# A nanobody against a bacterial acyl-CoA thioesterase, swap by swap

## The starting design

The target was an acyl-CoA thioesterase from Pseudomonadota, possibly a single domain of it, and the binder was a 120-residue nanobody. All structures and outcomes here were computed, and experiments might show something different.

Target: MDAYGHLNNTLYFRFFEQARVEWIEQLGFPVRSEAESGPVIIHADCTFLIPVNYPATAEVRLYAGRPGRSSLMTWYELYVEGDERMYASGSAKVVWMHVETGKSAPLPDSVRALFPD

Starting nanobody: DVQLVESGGGLVQAGGSLGLSCAASGTDKYGFIMGWYRQAPGKQREMVATSRPNGEPTYADSAKGRFTISRDNAKNTVYLQMNSLKPEDTAVYYCNYRVFVFRGKDYDYWGQGTQVTVSS

Predicted structure:
């Protein structure tokens, strides 16, 4: 929390990251495994609409779309338990990259399957 | 801002077939689970079929072998083909779009529903 008891701006991205990691793991792609490739964030943004006052329980709705060969757009909406107002929104562009080379890799099959032809 | 519009409901004789469709609109953002639920008078809403992009569809026991869910991502539309219909299939059928929620219950968008009536 910042000095005013509000959620620190950097912590919004941490919530978004936690949502993204859990989501990708539910798709069957273990983020913490020793897979040949893994997701990397190349762009992220957040719009702060309503300050989150401590204490609060944050809930994050995650959306995905606009798949490329190696990339995927994700979007985030932050809510506080018991309140229907959207407190923050954000997005992140995810790219799968080969662990050894650092070069882009195609989306894993489990991720590509989210967007069948 | 996701909106779901069902169509294809109606009256059909037992043993007949009916196809339902559900178009999603309002955003280029997509949930990953779409499905069909139904609610008969005096009963709770129950799952009929779900379509997962990364797996085989899931069917309720009452629907297996008779109903087929399919999906057209280009049209953002999910379908339910219902064959060998029985009077107990009579219900309001609802389209569902489920959004993953971290640290909360998954968020469901619902259509307004379409009535299916199976006469004996």
């Amino acid at each position: 929390m910042d000095a005013y008891g509000h959620l620190n701006n950097t912590l919004y991205f941490r919530f978004f990251e936690q949502a993204r990691v859990e989501w990708i793991e539910q798709l069957g792609f273990p983020v913490r495994s020793e897979a040949e490739s893994g997701p990397v964030i190349i762009h992220a943004d957040c719009t702060f609409l309503i300050p989150v006052n401590y204490p609060a329980t944050a809930e994050v709705r995650l959306y995905a779309g606009r798949p490329g060969r190696s990339s995927l757009m994700t979007w985030y909406e932050l809510y506080v338990e018991g309140d229907e107002r959207m407190y923050a929104s954000g997005s992140a562009k995810v790219v799968w990259m080969h662990v050894e080379t650092g070069k882009s890799a195609p989306l894993p099959d489990s991720v590509r399957a989210l967007f069948p032809d | 801002d996701v909106q779901l519009v069902e169509s294809g409901g109606g009256l059909v004789q037992a043993g007949g077939s009916l196809g339902l469709s559900c178009a999603a609109s309002g955003t280029d953002k997509y949930g990953f689970i779409m499905g069909w639920y139904r609610q008969a008078p005096g009963k709770q809403r129950e799952m009929v079929a779900t379509s997962r992009p990364n797996g085989e569809p899931t069917y309720a026991d009452s629907a297996k072998g008779r109903f087929t869910i399919s999906r057209d991502n280009a049209k953002n539309t999910v379908y339910l083909q219902m064959n060998s219909l029985k009077p107990e299939d009579t219900a309001v059928y609802y389209c569902n779009y489920r959004v993953f929620v971290f640290r909360g219950k998954d968020y469901d968008y619902w259509g307004q529903g379409t009535q299916v009536t199976v006469s004996s």

Residues are numbered sequentially along each chain, without an antibody numbering scheme.

The nanobody's CDR3 lay along a target strand. Its Phe100 and Phe102 formed backbone hydrogen bonds with target Leu62 and Val60, while their rings rested on a neighboring helix. CDR1 reached target Trp23, Tyr63, Ala64 and Trp75, and CDR2 met target Leu27 and Leu114. Each variant was made from, and compared with, the running best.

## V101L + F102P

In CDR3, Val101 touched target Arg61, and Phe102 touched target Gln18, Ala19, Glu22 and Val60. The pair of swaps was predicted to be severely damaging, and no reliable pose emerged. Proline has neither an aromatic ring nor a backbone NH, so it may have disrupted both packing and strand pairing, although V101L could have contributed.

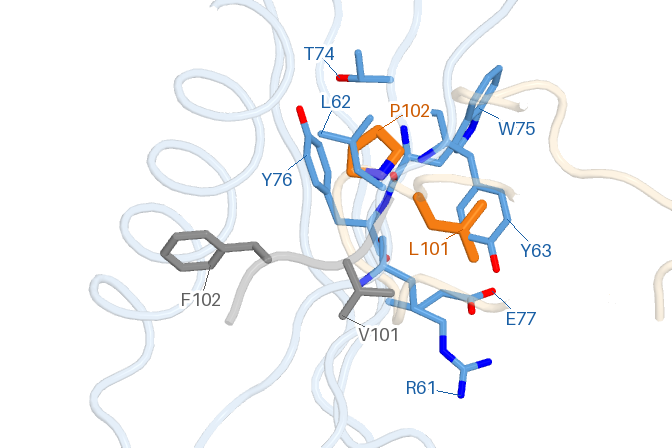
V101L + F102P laid onto the earlier pose near target Arg61, Leu62 and Tyr63, with old side chains gray, new ones orange and target residues blue. These views use one predicted model apiece and draw its polar contacts as dashes; the text goes by what most predictions agree on, which may be fewer bonds.

## F102Y

This swap added a hydroxyl to the ring lying against target Gln18, Ala19, Glu22 and Val60. Predicted affinity increased, and the variant became the running best. Tyr102 kept those contacts and the backbone bond. Binder Arg103 gained a contact with target Phe15, while framework Asn73 lost one with target Pro116. The hydroxyl may suit the polar rim formed by the glutamine and glutamate, though no new hydrogen bond appeared.

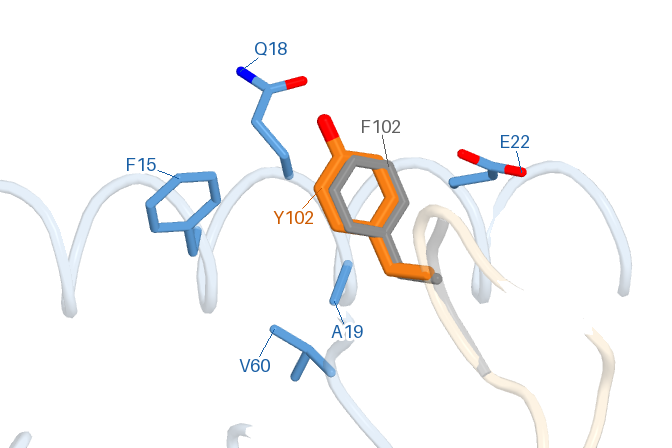
F102Y beside target Phe15, Gln18, Ala19, Glu22 and Val60.

## F100W + G104K

Binder Phe100 sat against target Ala19, Glu22, Trp23 and Gln26, and Gly104 grazed target Glu59. The modelled interaction got much weaker, with no dependable placement. Tryptophan may have been too bulky for the site, or the loop may have needed glycine's flexibility.

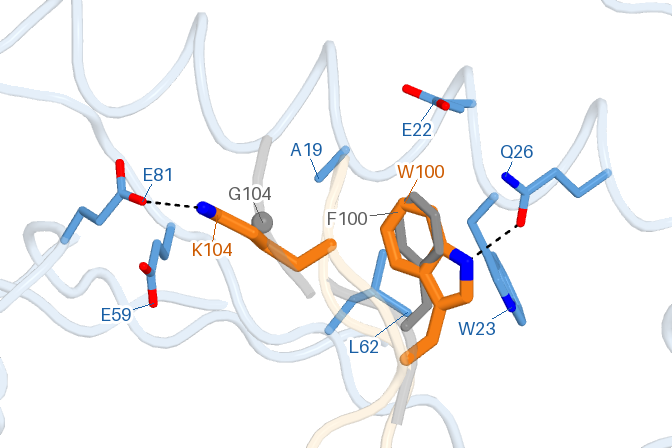
F100W + G104K with target Ala19, Glu22, Trp23, Gln26 and Glu59.

## K29L + R103V

Lys29 in CDR1 lay on target Tyr63 and Trp75, and Arg103 in CDR3 on target Phe15. This variant came out far behind in the prediction, and its pose was uncertain. Long, positively charged side chains can lie favorably across aromatic rings, and both swaps gave up that possibility.

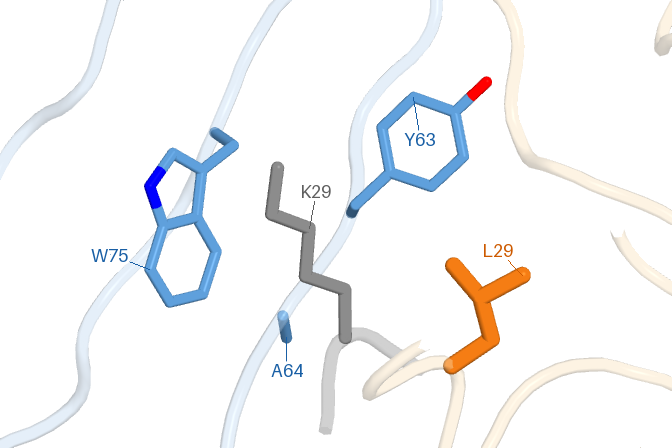
K29L near target Tyr63, Ala64 and Trp75.

## I33V

Ile33 in CDR1 had no consistent contact with the target. Shortening it was predicted to be damaging. Valine made no consistent contact either, so the interface did not explain the loss.

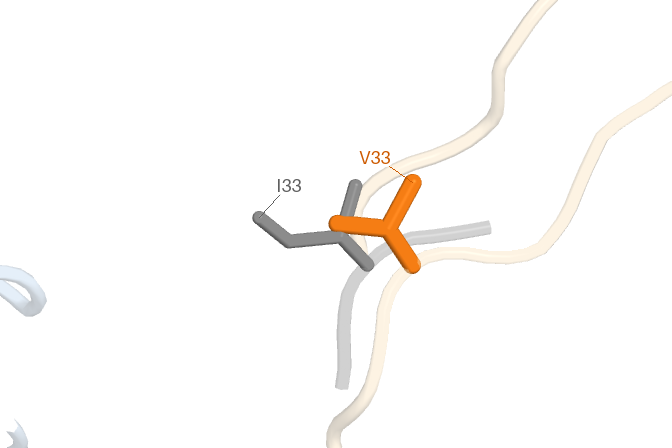
I33V, with no target residue close enough to be drawn.

## K29F + Y107K

Binder Lys29 rested on target Tyr63 and Trp75, and Tyr107 in CDR3 on target Arg61. Predicted affinity decreased sharply, and the complex could not be placed with confidence. The swaps removed a charge from beside aromatic rings and put one beside an arginine, and either could have been costly.

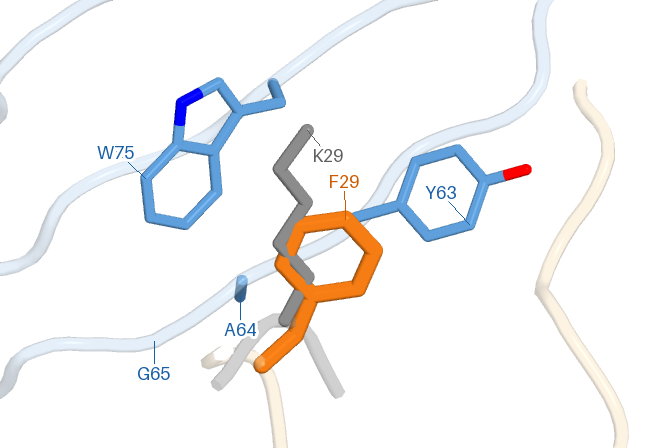
K29F near target Tyr63, Ala64, Gly65 and Trp75.

## F100L + Y102F

Both binder rings lay on the target helix, Phe100 reaching Trp23 and Tyr102 reaching Gln18. The variant was predicted to bind far more weakly and had no trustworthy pose. Because the starting design had docked with Phe102, leucine at 100 was the likelier main cause, perhaps lacking the flat surface this site favored.

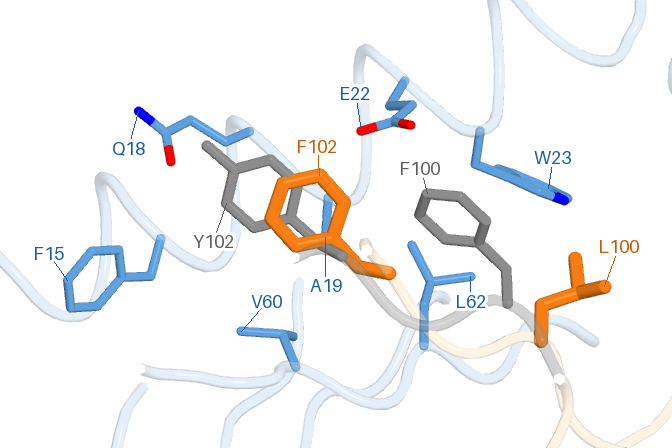
F100L + Y102F with target Gln18, Ala19, Glu22, Trp23, Val60 and Leu62.

## Y107R

Here only the binder tyrosine touching target Arg61 changed. The swap was predicted to be highly damaging, leaving the binding mode unresolved. In this design, trading a ring for a positive charge beside another positive charge may have cost more than the remaining interface could absorb.

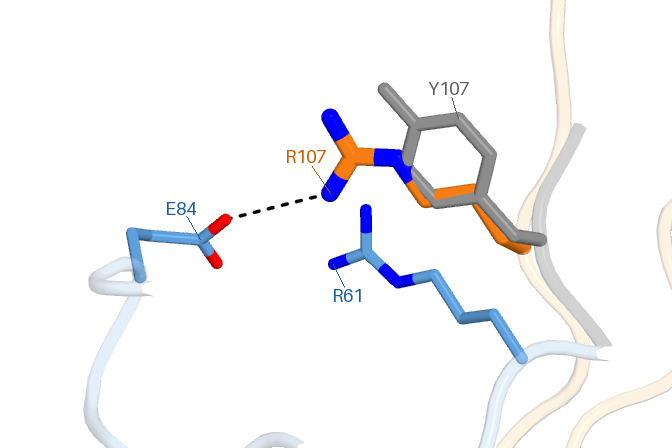
Y107R near target Arg61 and Glu84.

## K29F + F100H

Binder Lys29 contacted target Tyr63 and Trp75, while Phe100 covered the helix around target Trp23. The modelled interaction got weaker, and no clear pose was found. Histidine kept a ring at 100, but a smaller, more polar one that may have fitted less well. Its effect could not be separated from that of K29F.

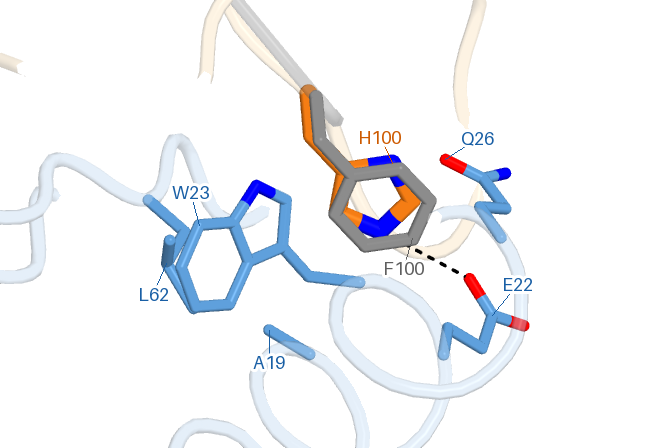
F100H among target Ala19, Glu22, Trp23, Gln26 and Leu62.

## G104D

Binder Gly104 only brushed target Glu59. With aspartate there, predicted affinity decreased steeply and the pose became unreliable. Repulsion from the glutamate was possible, but the earlier lysine variant had also fared badly. A need for glycine in the CDR3 turn would fit both results.

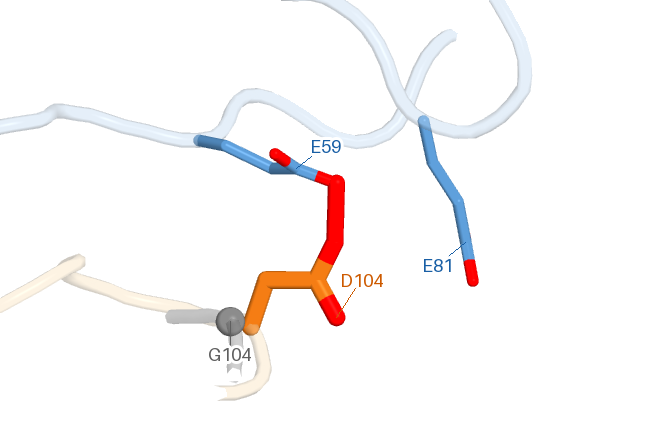
G104D near target Glu59 and Glu81.

## P53L + Y102G

Pro53 in CDR2 touched target Leu27 and Leu114, and Tyr102 lay between the target helix and Val60. The pair came out far behind in the prediction, without a settled pose. Glycine removed all side-chain packing at 102, a plausible cause, though the share due to P53L remained unknown.

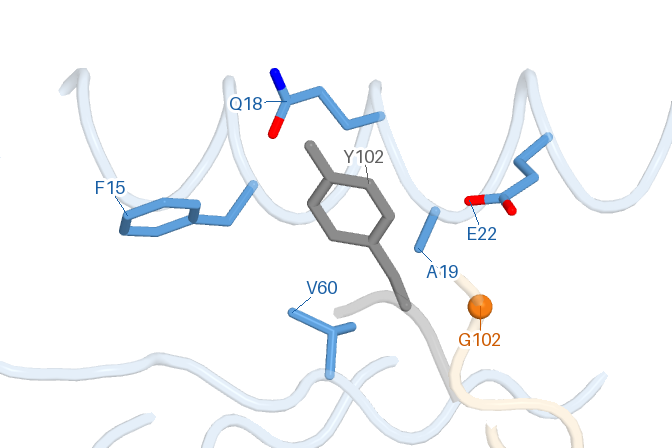
Y102G beside target Phe15, Gln18, Ala19, Glu22 and Val60.

## Y107N + Y109D

Binder Tyr107 rested on target Arg61, and Tyr109 made only glancing contact with target Tyr63. Much weaker binding was predicted, with no convincing placement. Two short polar side chains probably covered the target strand less well than the rings had.

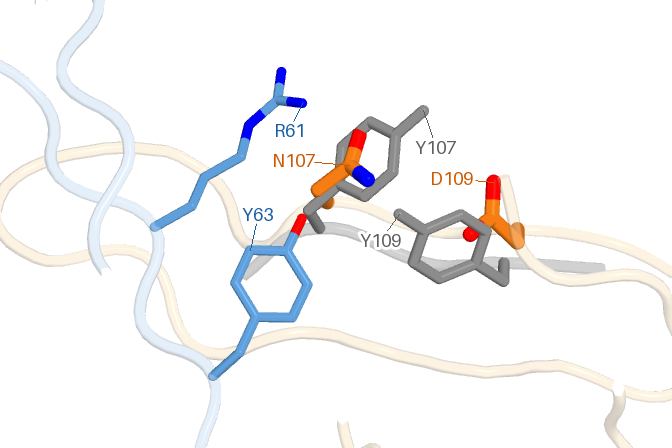
Y107N + Y109D near target Arg61 and Tyr63.

## Y30Q + F100I

Tyr30 in CDR1 shared a backbone hydrogen bond with target Ala64 and touched target Phe115 and Pro116. Binder Phe100 lay on the helix. The modelled interaction got far weaker, and the pose was undetermined. Each swap removed an aromatic surface, and the branched isoleucine may have matched the helix poorly.

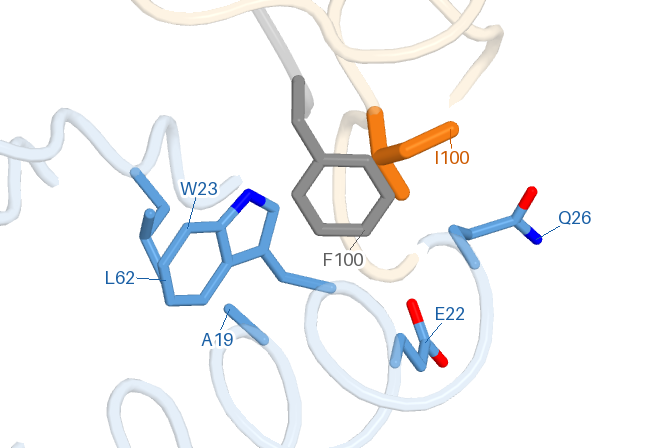
F100I among target Ala19, Glu22, Trp23, Gln26 and Leu62.

## F32W + Y107E

Phe32 in CDR1 touched target Trp23, and binder Tyr107 touched target Arg61. Together the swaps were predicted to be very damaging, and the model found no firm pose. Tryptophan may have crowded the site at 32. Glutamate could in principle pair with the arginine, but that did not rescue this variant.

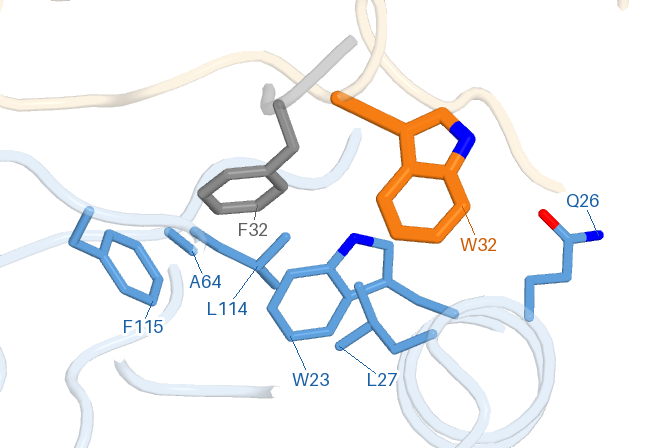
F32W near target Trp23, Leu27, Ala64, Leu114 and Phe115.

## R52I + P53V

In CDR2, Arg52 had no lasting target contact, and Pro53 touched target Leu27 and Leu114. This variant was predicted to bind more tightly and became the running best, carrying F102Y along.

Ile52 still made no lasting contact, and Val53 touched target Leu114. Binder Tyr109 settled against target Tyr63, but Asn54 lost its hydrogen bond to the backbone of target Leu27, and binder Asp1 approached the like-charged target Glu77. These contacts did not clearly explain the gain. The two swaps may have let CDR2 sit more comfortably beside a hydrophobic patch.

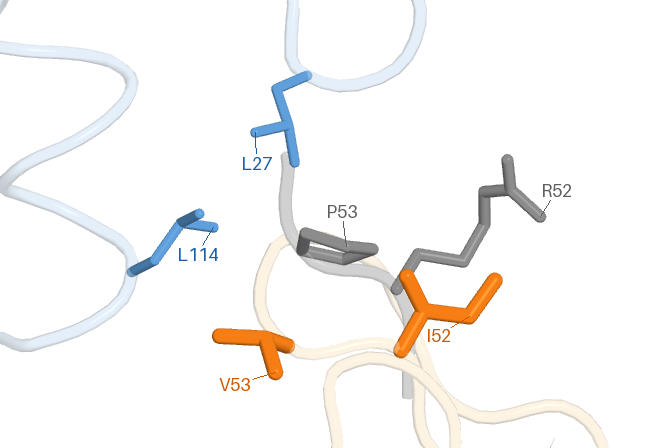
R52I + P53V near target Leu27 and Leu114.

## F32Y + Y107K

Binder Phe32 now lay among target Trp23, Ala64, Leu114 and Phe115, with Tyr107 still on target Arg61. Predicted affinity decreased greatly, and no secure pose remained. A hydroxyl may have been unwelcome in those nonpolar surroundings, although Y107K had also appeared in an earlier large loss.

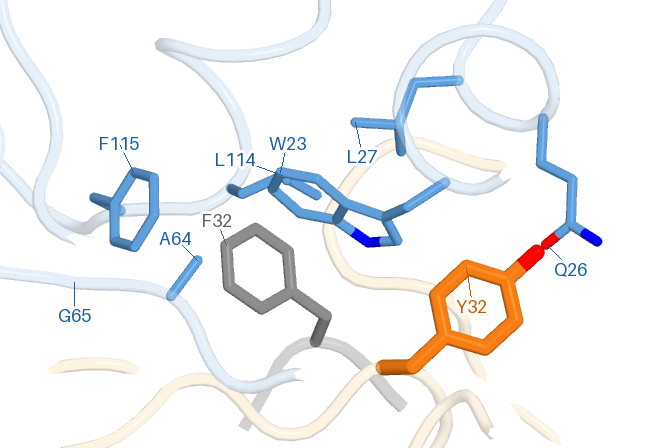
F32Y near target Trp23, Leu27, Ala64, Leu114 and Phe115.

## G55R + Y107R

Gly55 in CDR2 had no regular target contact, and binder Tyr107 lay on target Arg61. The pair was predicted to be strongly advantageous and joined the running best.

Arg55 hydrogen-bonded to the backbones of target Glu25 and Gln26 and lay against target Leu27 and Gly28. Arg107 stayed on target Arg61 despite their like charges. In CDR1, Tyr30 gained target Arg66, and Phe32 gained target Gly65 and Pro67 while leaving Leu114. Binder Asp1 moved away from target Glu77, and Arg103 lost target Phe15.

The C-terminal end of a helix exposes backbone carbonyls that suit arginine. Since Y107R alone had been damaging in the prediction, Arg55 was the likelier source of the gain. It was never tested alone, however, and CDR2 had changed in between.

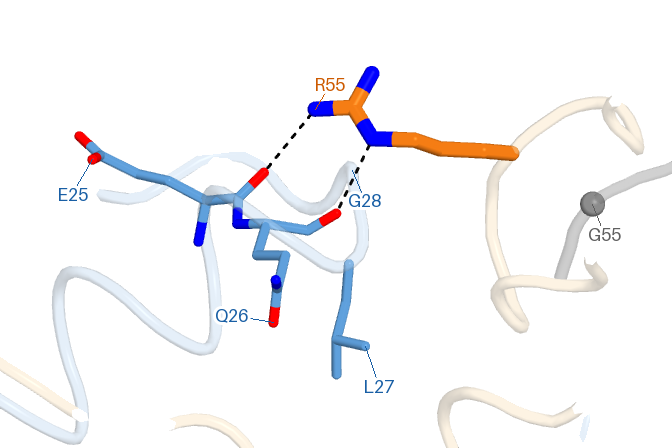
G55R beside target Glu25, Gln26, Leu27 and Gly28.

## D28N + D106R

Asp28 in CDR1 touched target Trp75, and Asp106 in CDR3 hydrogen-bonded to target Gln26. The variant came out far behind in the prediction, with its placement in doubt. Losing that hydrogen bond, or making an already arginine-rich CDR3 more positive, could have been responsible, as could D28N.

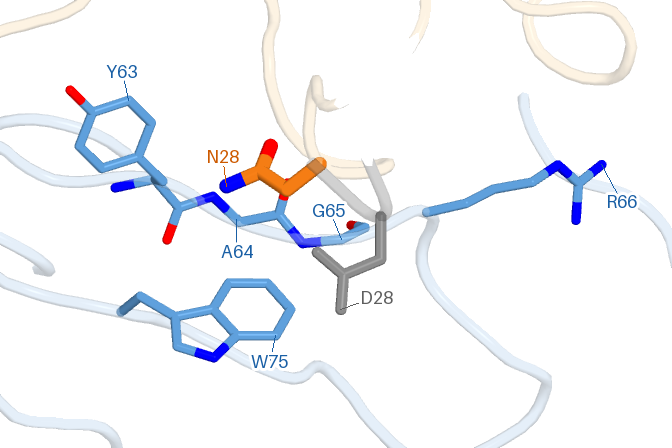
D28N laid onto the earlier pose near target Tyr63, Arg66 and Trp75.

## Y102R + R103H

Binder Tyr102 lay on target Gln18, Ala19, Glu22 and Val60, while Arg103 skimmed target Thr57, Ala58 and Glu59. The modelled interaction got much weaker, and no credible pose resulted. Arginine might have been attracted to the glutamate at target position 22, but probably could not replace the ring's packing. R103H was not tested separately.

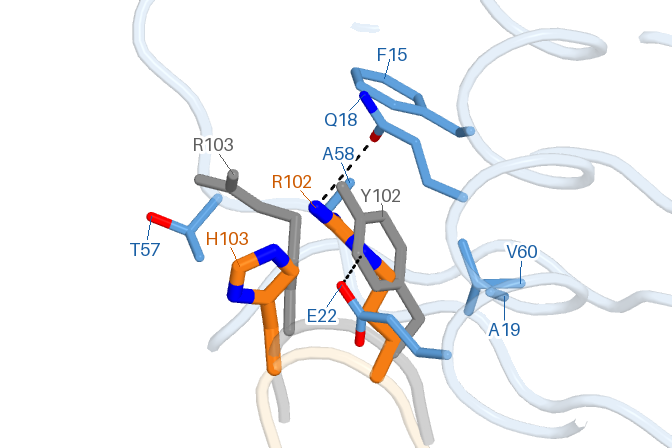
Y102R + R103H near target Gln18, Ala19, Glu22, Thr57, Ala58 and Val60.

## The final design

The best design overall carried R52I + P53V + G55R + F102Y + Y107R. It was predicted to bind far more tightly than the start, with a confidently modelled interface.

Final nanobody: DVQLVESGGGLVQAGGSLGLSCAASGTDKYGFIMGWYRQAPGKQREMVATSIVNREPTYADSAKGRFTISRDNAKNTVYLQMNSLKPEDTAVYYCNYRVFVYRGKDRDYWGQGTQVTVSS

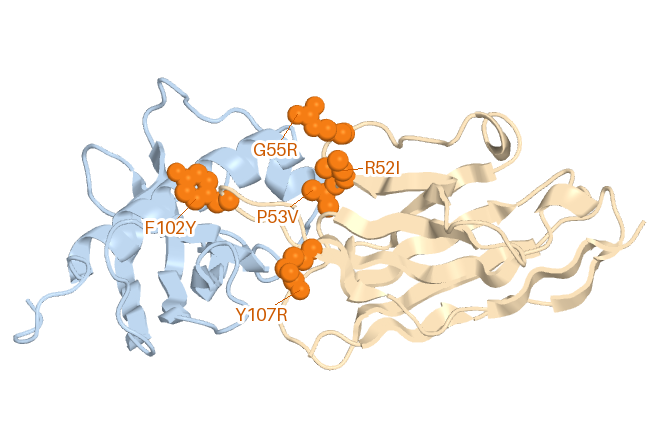
The final complex, with the target pale blue, the binder pale orange and side chains that differ from the start as orange spheres.

## What this target wants from a binder

The predictions favored a CDR3 paired with the target strand at Val60 and Leu62, presenting Phe100 and Tyr102 to the adjacent helix. Tyrosine came out ahead of phenylalanine at 102, and glycine was preferred at 104. In CDR1, the favored set kept Lys29 on target Tyr63 and Trp75, Tyr30 bonded to target Ala64, Phe32 among nonpolar residues, and Ile33, which finally touched target Gln26 and Leu27. In CDR2, the predictions favored hydrophobic residues at 52 and 53 near target Leu27, with Arg55 reaching the helix end.

They disfavored variants that replaced Phe100, removed the ring at 102, enlarged Phe32 or put a charged side chain at 104, although most of that evidence came from paired swaps. Position 107 depended on context: variants lacking its tyrosine were disfavored, except when arginine there accompanied Arg55 and the altered CDR2.